# Nanobody replacements against a DUF6894 protein

The target is a DUF6894 domain-containing protein from the Rhizobium/Agrobacterium group.

Target sequence: MVKYFLNVDLKDGFIPDTEGLDFLNLERATAEVISGMRDIIVEHIQQGETLALRAISITDDAGHLISIVTLADAVNGFLPGIKVSGLG

Starting nanobody, numbered sequentially along the chain: QLQLVESGGGLVQPGGSLRLSCEASGFPVSTYIIYWYRQAPGKQRELVAFIDPEGDTEYADSVKGRFTISRDNAKNTVYLQMNSLRPEDTAIYYCAKIRLYDLRFRRYWGKGTPVTVSS

Backbone model:
Amino acid sequence: MVKYFLNVDLKDGFIPDTEGLDFLNLERATAEVISGMRDIIVEHIQQGETLALRAISITDDAGHLISIVTLADAVNGFLPGIKVSGLG
Amino acid sequence: QLQLVESGGGLVQPGGSLRLSCEASGFPVSTYIIYWYRQAPGKQRELVAFIDPEGDTEYADSVKGRFTISRDNAKNTVYLQMNSLRPEDTAIYYCAKIRLYDLRFRRYWGKGTPVTVSS
């Protein structure tokens, strides 16, 4: 098991993960990040709201940046024919 | 609202079997990774097993070959079949899901179901 920290990058801010979560490996952490980002995307589309989420930064116990999962990464293949606009 | 409800725990003798259930509501279990954890008295919660949307499974070394995780999508339920139970398997068993809520990743837990393995 590996502890990763799933930090939320916003357009105008940053929310650090101070607790961390244990995963089998990076592939499993990335899968959970994508799943969580897709849930928020769907919620904001349904509510017609602008999404402030930009990315999730995955760091290790030492604070090293391991991976970044962007909003574009999460939507790729998920909403292929849908154009995102400020109109919601 | 999201809900996880564990059931099927009880008292069993060493070498016996139990089947735990985790019934989910508010989301389909088929699209998320669902975890089983356990917490023995005085110890930290530890991972037991998980199943992913593709149906791939992983197990803690201490339960490999004795426990089997499975999913019934029609019942929106994840199971943990526990065979060849030992006293060290005595714990409260929790199912869990990771959730991004209030812009934070948190592990969401059910209430737990107690399992006691004793002569």

All structures and binding effects described here are computed predictions, not experimental measurements.

## F50E and I98R

Problem: What happens when the starting nanobody, the first parent, receives F50E in CDR2 and I98R in CDR3?

Solution: Computed binding goes down sharply, and the parent stays. Binder F50 lies against target L24 and R28, and binder I98 against target L21, F23 and E32. With both charged, the nanobody cannot be placed reliably. Burying charge on this partly hydrophobic surface is probably costly, though the two effects cannot be separated.

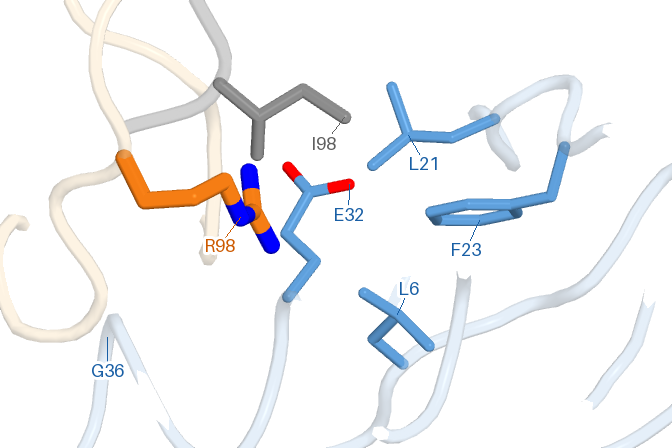
I98R is shown with the old side chain in gray, the new one in orange, and target residues including L21, F23 and E32 in blue. Each close-up shows one of several predicted models, with close polar atoms joined by dashes; the text goes by what most predictions agree on, which may be fewer bonds.

## I33Y

Problem: How does an aromatic ring in CDR1, I33Y, compare with the parent?

Solution: It is expected to hurt and is not kept. The isoleucine touches target E32, while the tyrosine reaches both R28 and E32 on that helix. However, binder F50 loses its contact with target R28, suggesting that the larger ring gains ground at a neighbor's expense.

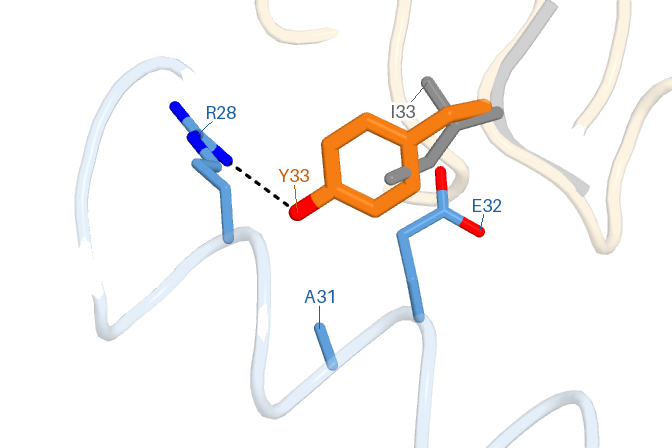
I33Y appears beside target R28, A31 and E32.

## D52Y and R104I

Problem: What follows from removing two charges, with D52Y in CDR2 and R104I in CDR3?

Solution: The pair is predicted to diminish binding greatly and is dropped. In the parent, D52 forms a salt bridge with target R28, whereas R104 only grazes target I15. The new design has no dependable binding geometry. Losing the salt bridge is a plausible cause, but neither replacement is tested alone.

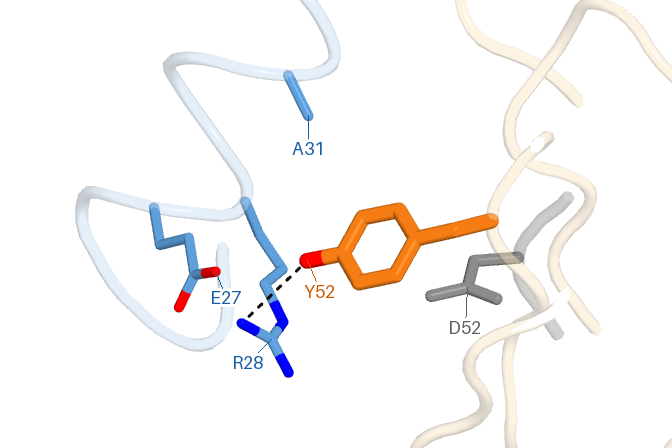
D52Y is drawn with target E27, R28 and A31.

## F105I

Problem: What does the smaller, branched side chain of F105I do in CDR3?

Solution: The design is inferior by the score, so F105 stays. The phenylalanine nestles among target L6, V33 and I56. Isoleucine keeps only L6 of these and meets target D17. The nanobody also shifts, and its L103 trades target I15 for I40. Hydrophobic character alone seems insufficient without the ring's reach.

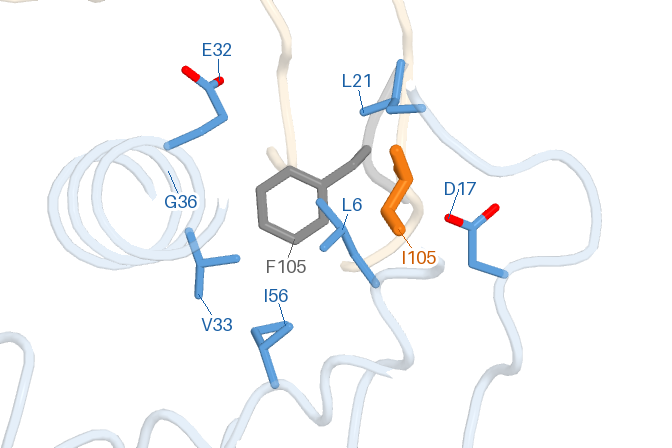
F105I is shown among target residues including L6, D17, V33 and I56.

## I98N and L103E

Problem: How does CDR3 respond to two polar replacements, I98N and L103E?

Solution: They are predicted to be very harmful, and neither is carried forward. Binder I98 normally covers target L21 and F23, while binder L103 rests on target L10 and I15. No convincing complex emerges after the change. An amide and a carboxylate would probably give up water here without finding enough polar partners in return.

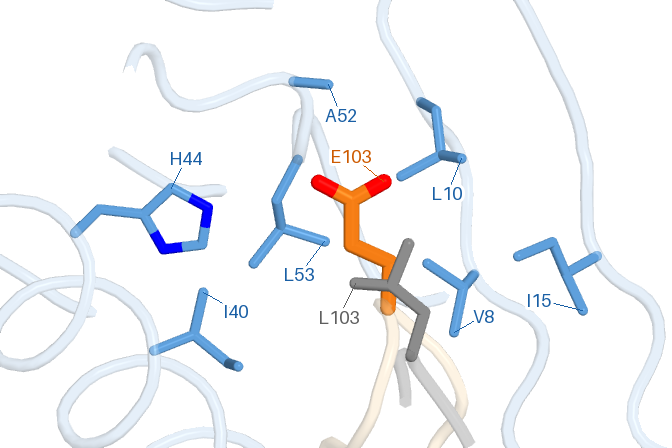
L103E is seen with target residues including V8, L10, I15 and I40.

## F50H and F105I

Problem: What is the effect of combining F50H in CDR2 with F105I in CDR3?

Solution: Computed binding falls steeply, leaving the parent in place. Its F50 contacts target L24 and R28, and its F105 contacts target L6, V33 and I56. The new contacts are too uncertain to describe. Since F105I alone costs less, the more polar histidine probably adds a penalty of its own.

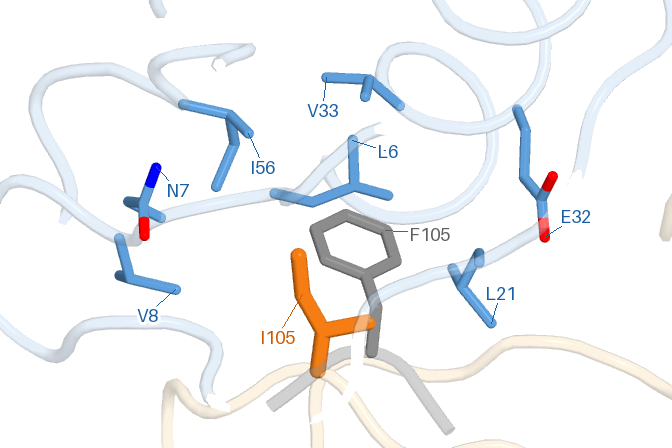
F105I is pictured near target residues including L6, V8, V33 and I56.

## Y32N and F105Y

Problem: How does a design fare with Y32N in CDR1 and F105Y in CDR3?

Solution: It is predicted to diminish binding and is set aside. Binder Y32 leans on target D39 and hydrogen-bonds to it, while binder F105 has nonpolar partners. The new design cannot be positioned with confidence. Asparagine may be too short for the first job, or the added hydroxyl may suit the second site poorly.

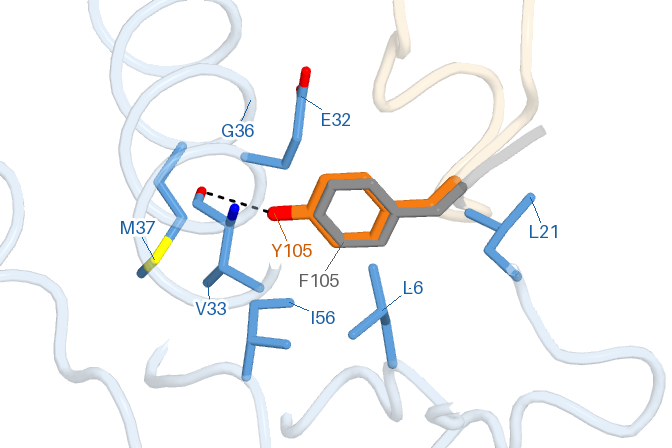
F105Y is shown with target residues including L6, V33, M37 and I56.

## Y35F and R106F

Problem: What comes of introducing two phenylalanines, Y35F in CDR1 and R106F in CDR3?

Solution: This is expected to hurt badly, and the parent is retained. Binder Y35 hydrogen-bonds to target E32, while binder R106 has no persistent partner. The replacements leave no trustworthy arrangement to inspect. Phenylalanine lacks the hydroxyl needed for that hydrogen bond, a likely explanation, although a contribution from R106F cannot be excluded.

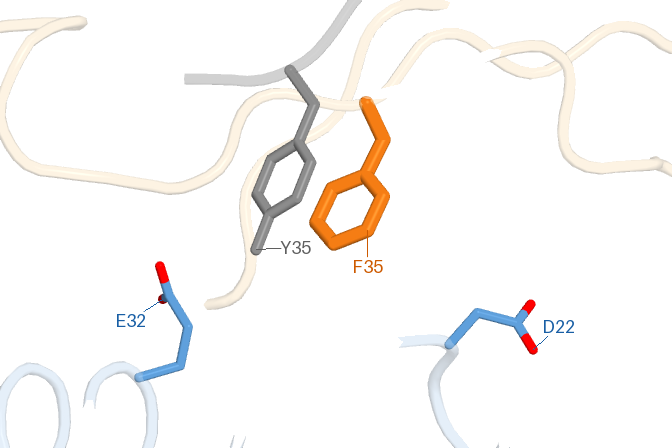
Y35F appears with target D22 and E32.

## I33D

Problem: What does an acidic side chain in CDR1, I33D, change?

Solution: The design is far inferior by the score and is discarded. The parent's isoleucine sits against target E32, and with aspartate no reliable complex is predicted. Placing a negative charge beside that glutamate probably causes repulsion, even with target R28 nearby.

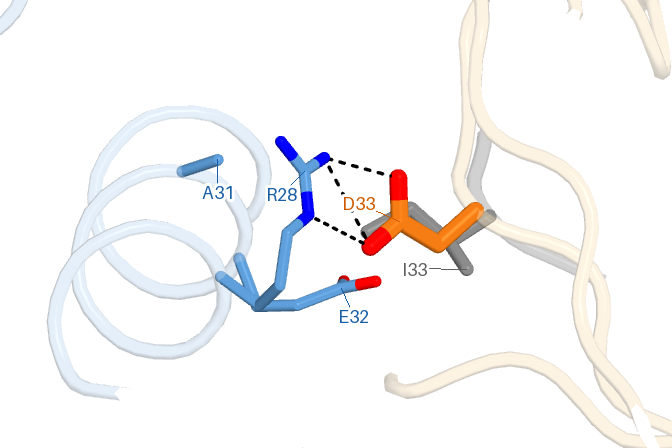
I33D is drawn beside target R28, A31 and E32.

## R106S

Problem: How does a small, neutral side chain in CDR3, R106S, affect the design?

Solution: It is predicted to boost binding, and this design becomes the parent. The arginine has no lasting contact with the target. Serine merely brushes target L21, while binder R107 stops resting on that residue. These contacts do not explain the gain.

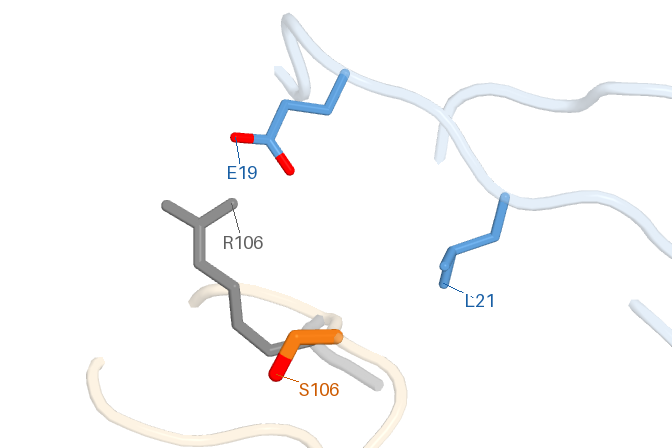
R106S is shown near target E19 and L21.

## D52E

Problem: What happens when D52E lengthens an acidic side chain in CDR2?

Solution: Computed binding goes down, so D52 remains. Glutamate preserves the salt bridge to target R28 and also presses against target L24 and R28. Elsewhere, binder R104 and R107 settle against target I15 and L21, respectively, but R107 loses a hydrogen bond to the backbone of target D22. The extra length may disturb the fit more than the added contacts repay.

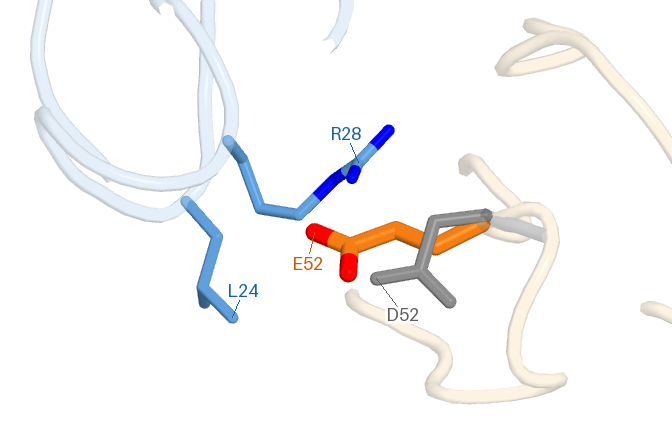
D52E is shown with target L24 and R28, with the old binder laid onto the new pose.

## E58Y and S106N

Problem: Where do E58Y in CDR2 and S106N in CDR3 leave the design?

Solution: The pair is predicted to be harmless but brings no clear gain, so the parent stays. Tyrosine touches target L24 just as glutamate does. Asparagine has no regular contact, where serine only skims target L21. Both positions appear to allow some variation.

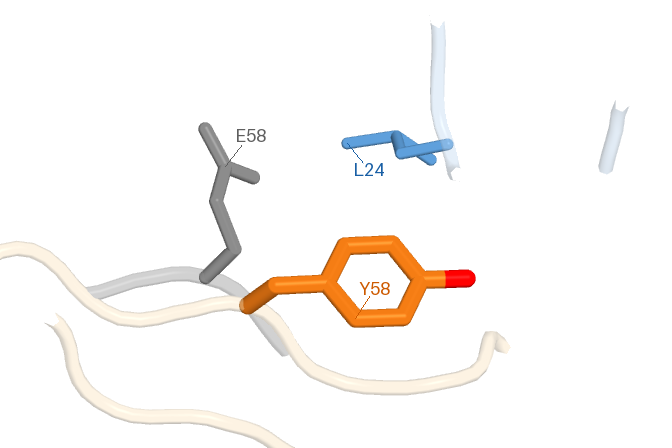
E58Y is pictured next to target L24.

## Y35W and I98T

Problem: What results from a larger ring in CDR1, Y35W, and a smaller side chain in CDR3, I98T?

Solution: Together they are predicted to diminish binding severely and are not kept. Tryptophan gives up tyrosine's hydrogen bond to target E32, instead lying on target L21 and F23 and bonding to the backbone of D22. Threonine retains target L21 and E32 but loses F23.

The nanobody moves and gains contacts, including a salt bridge from its D56 to target R28. Meanwhile its L103 leaves target I15, and its R107 loses the bond to target D22. The rearranged interface seems a poor substitute for the original.

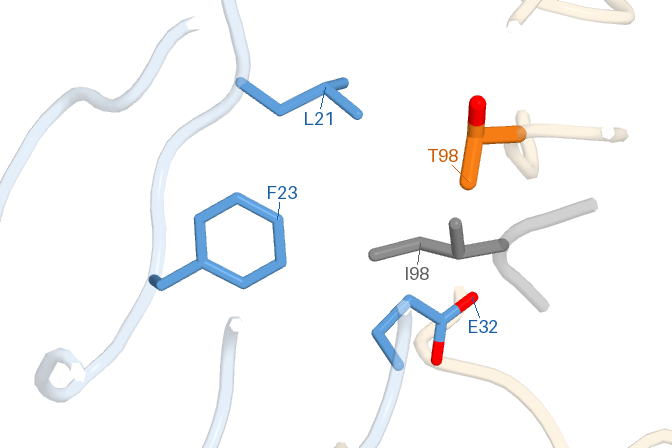
I98T appears with target L21, F23 and E32.

## I98H and R104L

Problem: How do I98H and R104L, both in CDR3, compare with the parent?

Solution: They are expected to hurt considerably, and the parent stands. Its I98 fits against target L21, F23 and E32, while its R104 makes only glancing contact with target I15 and P16. The new design has no credible placement. Every design that makes position 98 more polar has fared much worse, suggesting a need for a hydrophobic residue, although each carries a second replacement.

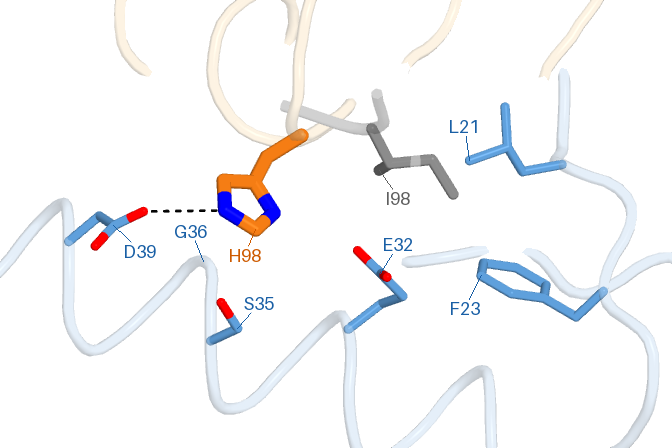
I98H is seen among target residues including L21, F23 and E32.

## Y32K and R104K

Problem: What do two lysines, Y32K in CDR1 and R104K in CDR3, do to the design?

Solution: Computed binding goes up, and both join S106 in the new parent. Where tyrosine hydrogen-bonds to target D39, binder K32 forms a salt bridge with it and also hydrogen-bonds to the side chain and backbone of target S35. Binder K104 exchanges arginine's faint contacts for salt bridges with target D17 and E19, on a loop. Both lysines find complementary charges, so either or both may account for the gain.

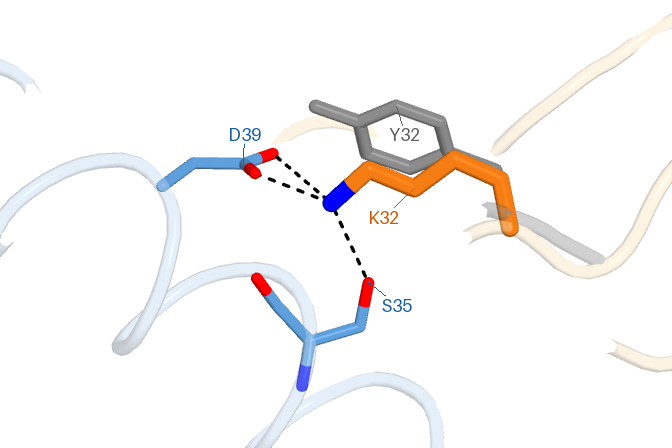
Y32K is shown with target S35 and D39.

## K32L and Y35R

Problem: What is the result of making K32L and Y35R together in CDR1?

Solution: The combination is predicted to be highly harmful and is dropped. In the parent, K32 bonds to target S35 and D39, and Y35 to target E32. No well-defined complex is predicted after the change. Leucine cannot make lysine's polar bonds, and arginine, despite a charge that complements glutamate, may not reproduce the fit of tyrosine's ring.

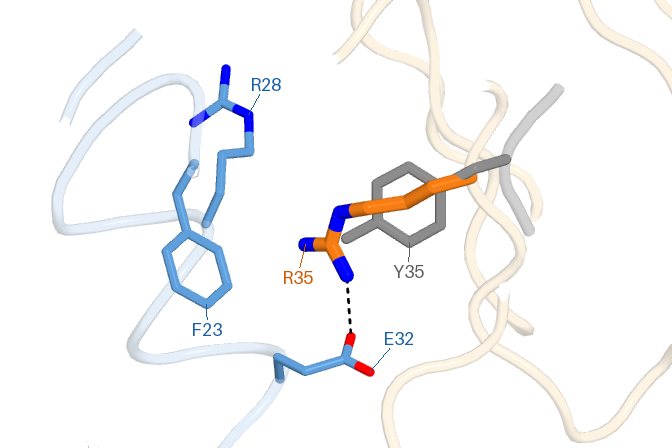
Y35R is drawn with target F23, R28 and E32.

## I33T and L100F

Problem: How does the design respond to I33T in CDR1 and L100F in CDR3?

Solution: The pair is predicted to be helpful, and both are kept. Threonine exchanges isoleucine's contact with target E32 for a hydrogen bond to target R28. Phenylalanine preserves leucine's contacts with target G36 and I40 and extends to V8, although binder I98 loses touch with target L21. A small, neutral polar group may suit the charged helix, and a ring may cover the hydrophobic patch more fully, but their contributions are not isolated.

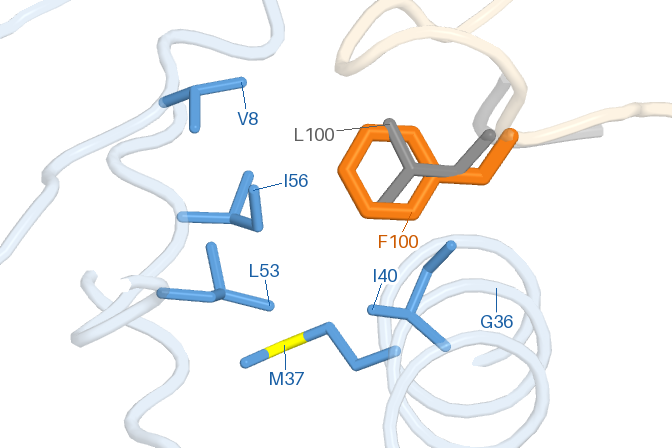
L100F is shown among target residues including V8, G36 and I40.

## The resulting nanobody

The best design carries Y32K, I33T, L100F, R104K and R106S. It is far superior to the starting nanobody by the score, and its interface is predicted with confidence.

Final sequence: QLQLVESGGGLVQPGGSLRLSCEASGFPVSTKTIYWYRQAPGKQRELVAFIDPEGDTEYADSVKGRFTISRDNAKNTVYLQMNSLRPEDTAIYYCAKIRFYDLKFSRYWGKGTPVTVSS

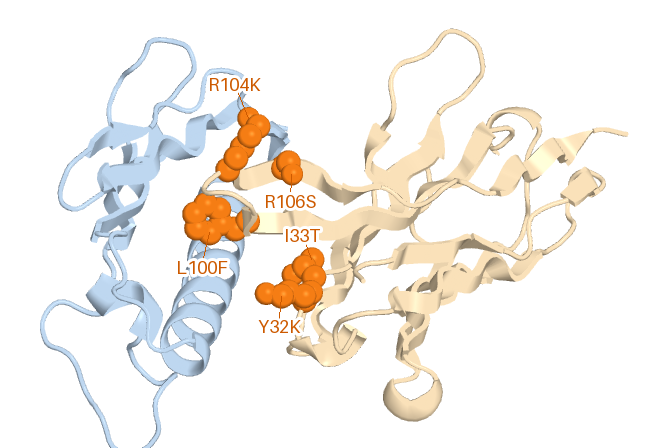
The whole final complex shows the target in pale blue and the binder in pale orange, with side chains that differ from the start as orange spheres.

## What this target wants from a binder

The predictions favor a hydrophobic center supplied by CDR3. Binder I98 meets target F23, F100 meets target V8, G36 and I40, L103 meets target L10 and I15, and F105 meets target L6, V33, G36 and I56. In CDR2, F50 covers target L24 and R28. The evidence is most direct for the ring at 105, since the other positions are changed only in pairs.

Around this center, they favor matched polar partners: binder K32 for target S35 and D39, K104 for target D17 and E19, Y35 for target E32, and T33 and the short acid D52 for target R28. Binder R107 holds the backbone of target D22. Serine is preferred to arginine at binder position 106, and position 58 appears tolerant.

The predictions argue against polar or charged side chains in the hydrophobic center, an acid or a bulky ring at binder position 33, a longer acid at 52, and designs that give up the tyrosine at 35. New contacts tend not to improve computed binding when they displace established ones.